Designing a minibinder against a DUF4376 protein

The binder covered a mostly helical surface of a DUF4376 domain-containing protein from Pasteurellaceae. Along this surface, polar side chains gave way to a hydrophobic patch of valine, methionine and alanine, while a nearby loop offered backbone groups for hydrogen bonding.

Target sequence: MTIYFKDGGFYQSDNGGFVPDGAVIVKNDDYILLIEGQASGKQIITNNNGYPVLIDPRPSPYHTLNGIQWEINKEQKAAKKAEEISKVRDKINALRDKKNSTGVYVESLGKWFDNNEPAYQNLLGFKASIDLIGDTKTAWICADNSVMPNFGKSELTAVIAKIMQDKTANVQNALVHKMALEHTDNPEEYDYSTGWTKTYEDYIKEQQDEK

Starting binder, 94 residues: GVEEVFEGTDSEAVRVYKRLVKEFEEAETVLERLKVVGKINQLLNELTNIDKMEAHELHRQIAEILYEAEDDDEEAKEEAKELLEEIAEIVKGE

Folding the sequences together gives this model.
Amino acid sequence: MTIYFKDGGFYQSDNGGFVPDGAVIVKNDDYILLIEGQASGKQIITNNNGYPVLIDPRPSPYHTLNGIQWEINKEQKAAKKAEEISKVRDKINALRDKKNSTGVYVESLGKWFDNNEPAYQNLLGFKASIDLIGDTKTAWICADNSVMPNFGKSELTAVIAKIMQDKTANVQNALVHKMALEHTDNPEEYDYSTGWTKTYEDYIKEQQDEK
Amino acid sequence: GVEEVFEGTDSEAVRVYKRLVKEFEEAETVLERLKVVGKINQLLNELTNIDKMEAHELHRQIAEILYEAEDDDEEAKEEAKELLEEIAEIVKGE
């Protein structure tokens, strides 16, 4: 059986089939290797002499094919790196926002408090009530669903102060990570998991892991 | 230096901070130095009796100095070390 190749197509002449002008002959053993390579994820391309050859799949969207070699120039390498940095910056921002909304520990009160947007608005609403009618005491639900009785101005002040301190720390940590990210050779491998304030979610996870 | 600030003081926070400053001094790249700055921030987050607003401002200044520097910029490294001494005063408990 004779196998012919032209411009990405394989042809057989045995049964009266069409063979394009200028097609090259492909040995049966070479044809088997080409098909096996394609099945394993490689590509078949035409070389400069019109013969089929295997190449690796495109390594990234930033590579261009030059003959049978994948190449990336300095401009394309810089564009790839910039896109990677942008994606990791988005992940850093998302983690910052999560750390700023999943609970704070107020050591003077010995309790965890919610600091998501609705919880912060409730704290500000209670502050407004105290500002209007004076220091009052209420029962406050902590992050673990326990109840703190006699929650008033001093407790509110401590919670709001801790929320603002932790937010400042996490905003600054995100900035430092973004600065360090621009100095890394491999943005996709940059570890931004460190330097964040401890949250109620972190505390619960640590309790589960210790058991 | 930082060792002189901590003369006569011995606490877990002081021991950890001393180790981090040594790691900063041994770092050969801006990236490594910024990573140590991140670890210092984590230590500061865990302390309860310090002026956190001042500590975070000094931490931000260190990061900005290092971000603009080259790996072998000894002037930037020395400027950062001066700010690390100011943070050491805060870690000392004052």

All structures and outcomes here came from computational prediction, and none was checked by experiment.

The starting binder faced the target mainly through helices 3 and 4. On helix 3, V30, L31 and L34 lay against the target's M179, A180, H183 and T184, while Q42 and N45 hydrogen-bonded to its loop at G195. On helix 4, H56 met target A169 and Q172, and Y67 met M179, E182 and H183. Each mutant was built from the current lead and compared with it.

The first mutant was H59A, at a helix 4 histidine that only grazed target Q172 and V176. It ranked far better and became the current lead. The alanine made no lasting contact, but binder V37 now rested against target V176. Removing a bulky, little-used ring probably let the neighbouring surfaces fit more closely.

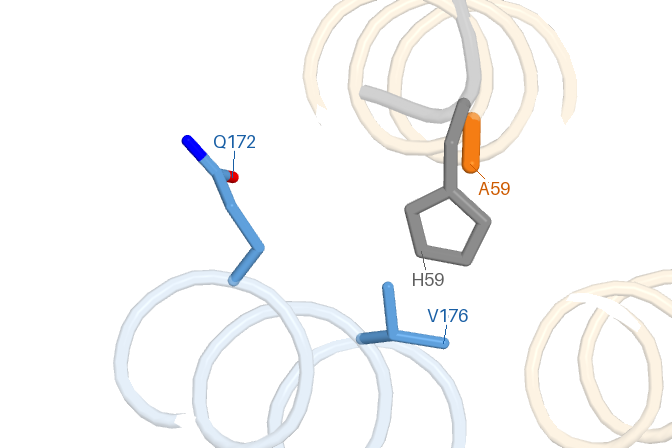
H59A is shown beside target Q172 and V176, with the old side chain gray, the new one orange and target residues blue. Only one of the repeated predictions is pictured each time, with dashes for its possible hydrogen bonds; some don't hold up in repeat predictions, and the text doesn't count them.

V37I+N41Y+Y67F changed the valine on target V176, a helix 3 asparagine that brushed N173, V176 and G195, and the tyrosine lying across M179, E182 and H183. This mutant ranked far worse. It could not be placed reliably on the target, so contacts gave no explanation. Added bulk on helix 3 or loss of the tyrosine hydroxyl could have been responsible.

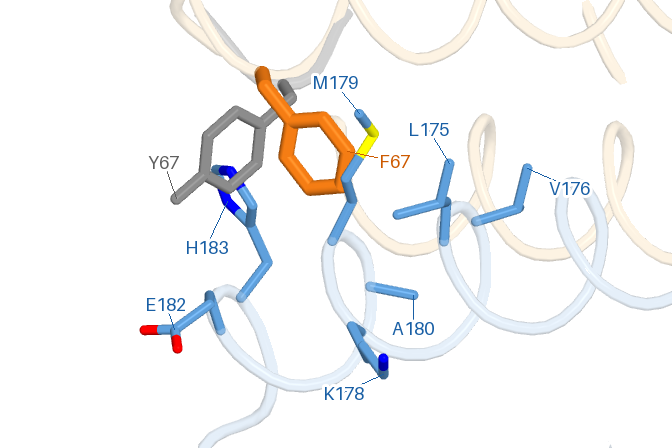
Y67F is overlaid on the lead's pose near target M179, E182 and H183.

In V30W+V37K+Y67L, the same tyrosine was replaced along with the helix 3 valines touching target H183 and V176. The result ranked far worse, with no dependable binding arrangement. A lysine charge facing the hydrophobic patch was one plausible cost, although the three effects could not be separated.

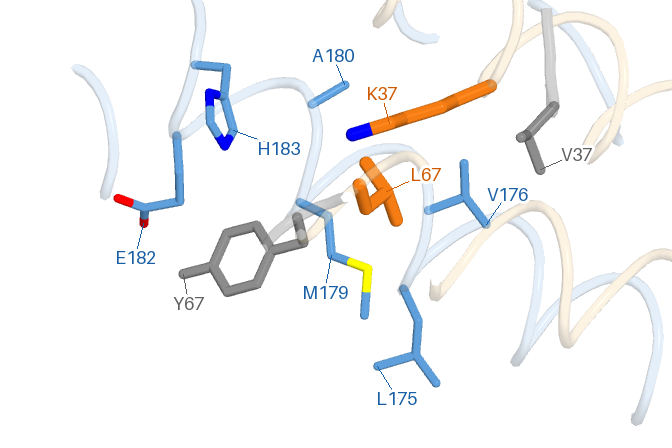
Y67L and V37K are overlaid on the lead's pose near target V176, M179 and H183.

A63M lengthened a helix 4 side chain that had been just within reach of target V176 and M179. It ranked far worse. The methionine contacted target Q172 and V176, and binder H56 gained a backbone hydrogen bond with Q172. However, binder V37 lost its contact with V176, as did R60 with Q172. The larger residue apparently made its contacts by displacing others.

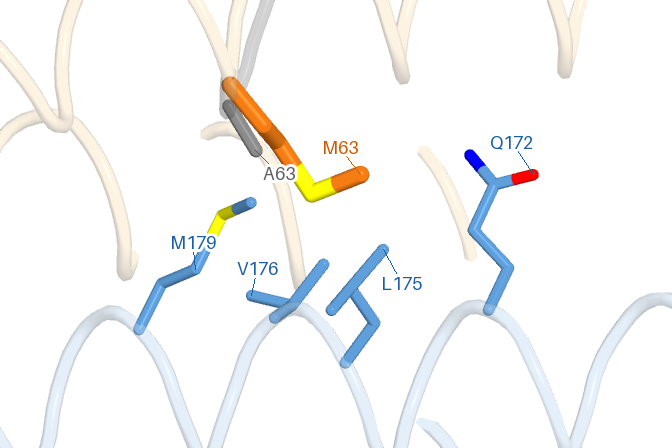
A63M is shown with target Q172, L175, V176 and M179.

Y67L alone replaced the binder tyrosine that spanned target M179, E182 and H183 and shared a backbone hydrogen bond with H183. This mutant ranked far worse, and its position on the target was uncertain. Hydrophobicity alone seemed insufficient here, perhaps because leucine lacks the broad ring and polar tip that suit a partly polar surface.

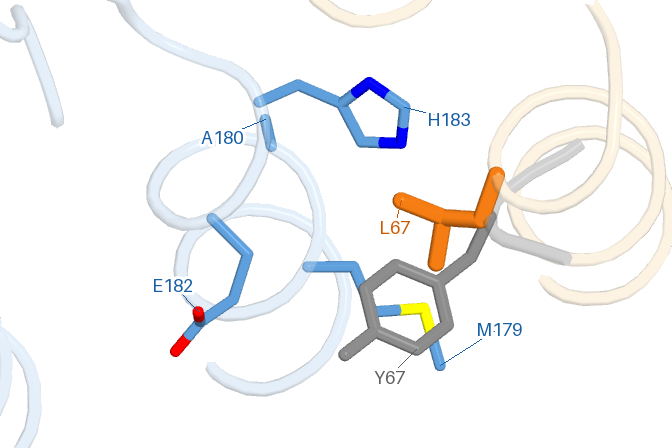
Y67L is shown with target M179, A180, E182 and H183.

F6L+T9V+G93Q altered binder helix 1, a loop and helix 5, at positions with no persistent target contact. The ranking stayed about level, and the changes were not kept. The new residues did not engage the target either, which probably explained the indifference.

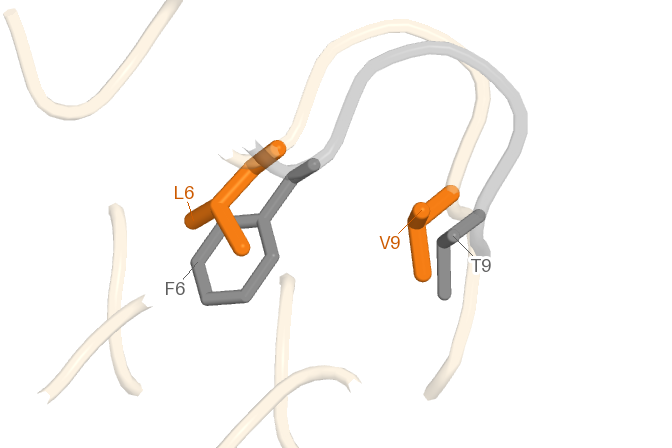
F6L and T9V are shown, with no target residue close enough to draw.

V37L+N45Y+A63Y enlarged two binder residues near target V176, as well as the asparagine that bonded to the G195 backbone and touched T197. It ranked far worse and gave no trustworthy complex. Crowding at position 63 would fit the A63M result, but losing the asparagine's amide could also have mattered.

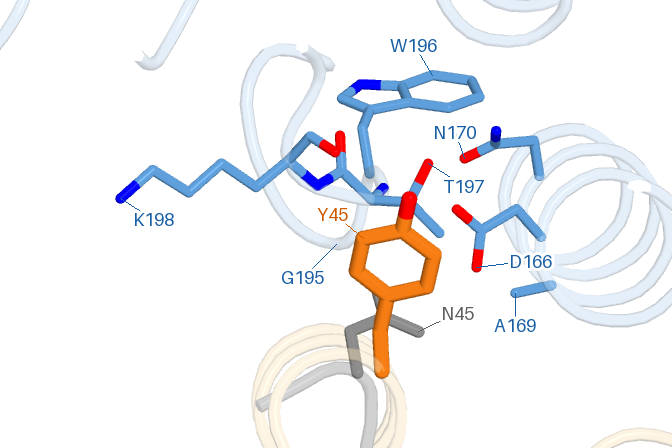
N45Y is overlaid on the lead's pose near target G195, W196 and T197.

N45A trimmed that same helix 3 asparagine, beside target G195 and T197, to a methyl group. The mutant ranked far worse, with no clear placement. Since alanine adds no bulk, the likely cause was the missing hydrogen bond to the target's backbone.

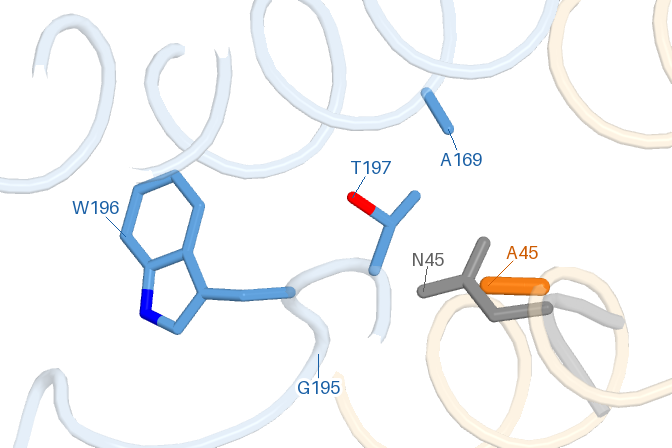
N45A is overlaid on the lead's pose near target A169, G195, W196 and T197.

L31E+Q42K+E57N changed a leucine nestled against target A180, H183 and T184, a glutamine bonded to the G195 backbone, and a helix 4 glutamate that skimmed Q172. Together they ranked far worse, and the prediction settled on no reliable arrangement. Charging a hydrophobic contact and disturbing a hydrogen bond were both possible causes.

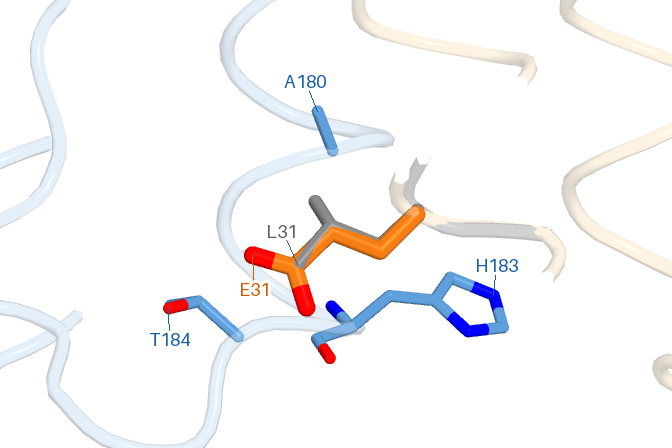
L31E is overlaid on the lead's pose near target A180, H183 and T184.

K52S+R60N+Y67E lay entirely on helix 4, where K52 sat near the similarly charged target K162, R60 leaned on Q172, and Y67 covered M179, E182 and H183. This combination ranked worse. The binder adopted another pose, with S52 brushing target T157, N60 against M164 and K167, and E67 touching V171 and forming a salt bridge with R96. The new contacts apparently did not compensate for the original fit.

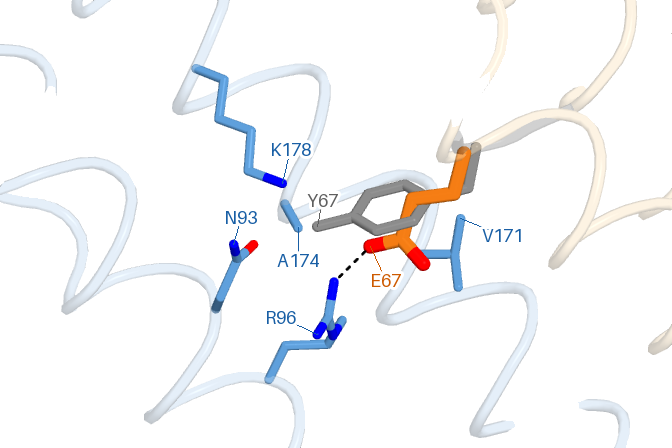
Y67E is shown near target R96 and V171, with the old binder overlaid on the new pose.

T48E put an acid in place of a binder loop threonine that touched target E107. It ranked about the same and was not carried forward. The glutamate kept the contact despite bringing two negative charges together. Loop flexibility or surrounding water may have softened the repulsion.

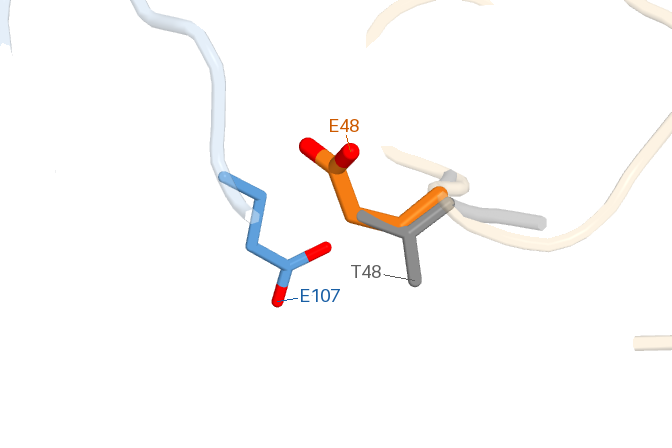
T48E is shown beside target E107.

Q42L+E57Y+Y67W replaced the glutamine bonded to target G195, the glutamate at the edge of Q172, and the tyrosine on M179, E182 and H183. Against the current lead it ranked far worse, and no credible pose emerged. Leucine cannot form the glutamine's side-chain hydrogen bond, and tryptophan may have been too large, but neither was tested alone.

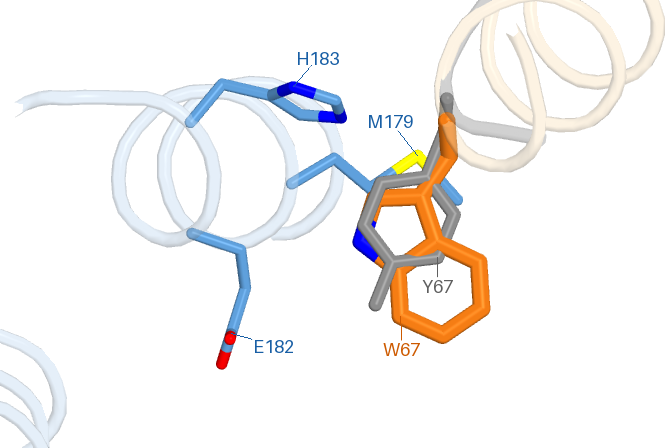
Y67W is shown with target M179, E182 and H183.

L31E by itself changed the helix 3 leucine that met target A180, H183 and T184. It ranked far worse, leaving the binder's placement unresolved. Glutamate probably paid a price for shedding water where leucine had supplied a nonpolar contact. This change could have sufficed to sink the earlier triple mutant containing it.

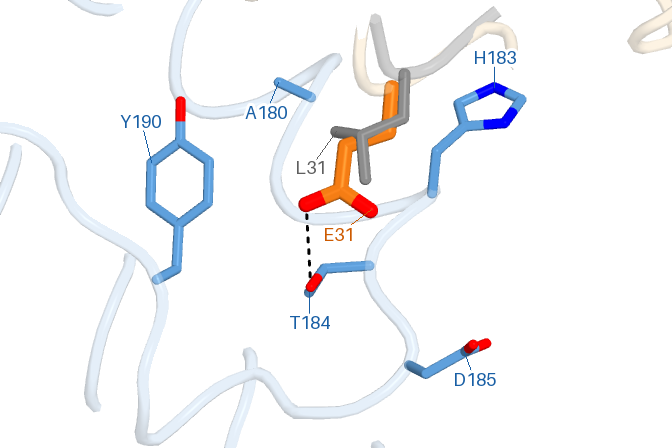
L31E is shown with target A180, H183, T184, D185 and Y190.

H56K+R60F+Y67R changed the helix 4 residues resting on target A169, on Q172, and on M179, E182 and H183, respectively. The mutant ranked far worse. In its altered pose, F60 touched target S40, while K56 and R67 found no stable partner. Replacing so much of one face probably removed what had held helix 4 in place.

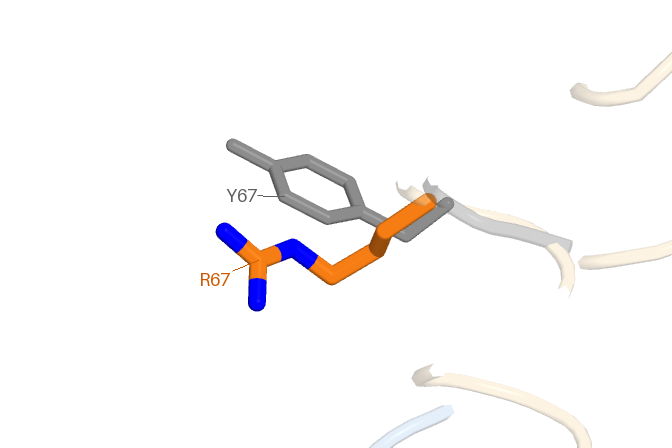
Y67R is shown with the old binder overlaid on the new pose and no target residue close enough to draw.

T9V+E70D+G93Q changed two binder loop residues and one in helix 5, none in sustained contact with the target. It ranked better and became the current lead. The new residues also stayed out of contact, yet binder N41 gained a hydrogen bond to target N173, and H56 a backbone hydrogen bond with Q172. A subtle shift in the binder was possible, but the contacts did not reveal its origin. T9V and G93Q had made little difference alongside F6L, which hinted at E70D without isolating it.

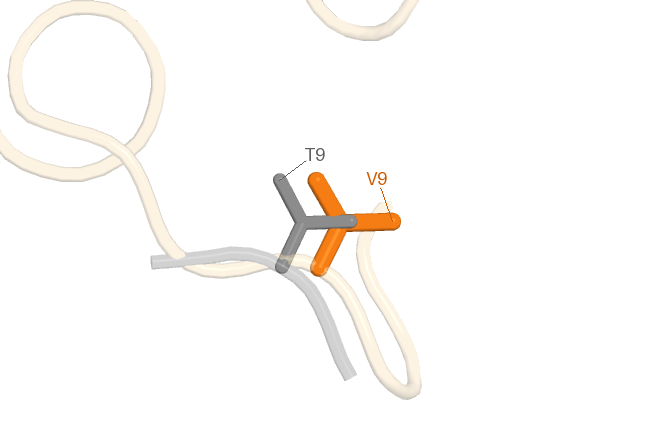
T9V is shown, with no target residue close enough to draw.

The best design overall was therefore T9V+H59A+E70D+G93Q, which ranked far better than the start and had a confidently predicted interface.

Final sequence: GVEEVFEGVDSEAVRVYKRLVKEFEEAETVLERLKVVGKINQLLNELTNIDKMEAHELARQIAEILYEADDDDEEAKEEAKELLEEIAEIVKQE

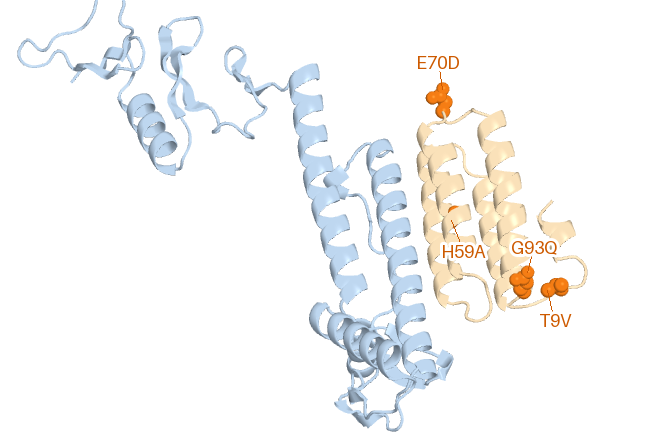
The final complex is shown with the target pale blue, the binder pale orange and side chains that differ from the start as orange spheres.

For this target, the predictions favored nonpolar side chains at binder positions 30, 31, 34 and 37, covering the target from V176 to T184, with tyrosine at 67 beside M179, E182 and H183. They also favored amides at 41, 42 and 45, bonding to target Q172, N173 and the backbone of G195 and W196. Binder M53, H56 and R60 completed the interface from target Q165 to Q172. Single changes gave the clearest support to L31, N45 and Y67, and to keeping positions 59 and 63 small. The things to avoid, by these predictions, were an acid at 31, loss of the amide at 45, replacement of the tyrosine at 67, and added bulk at 59 or 63, where the binder approached target V176.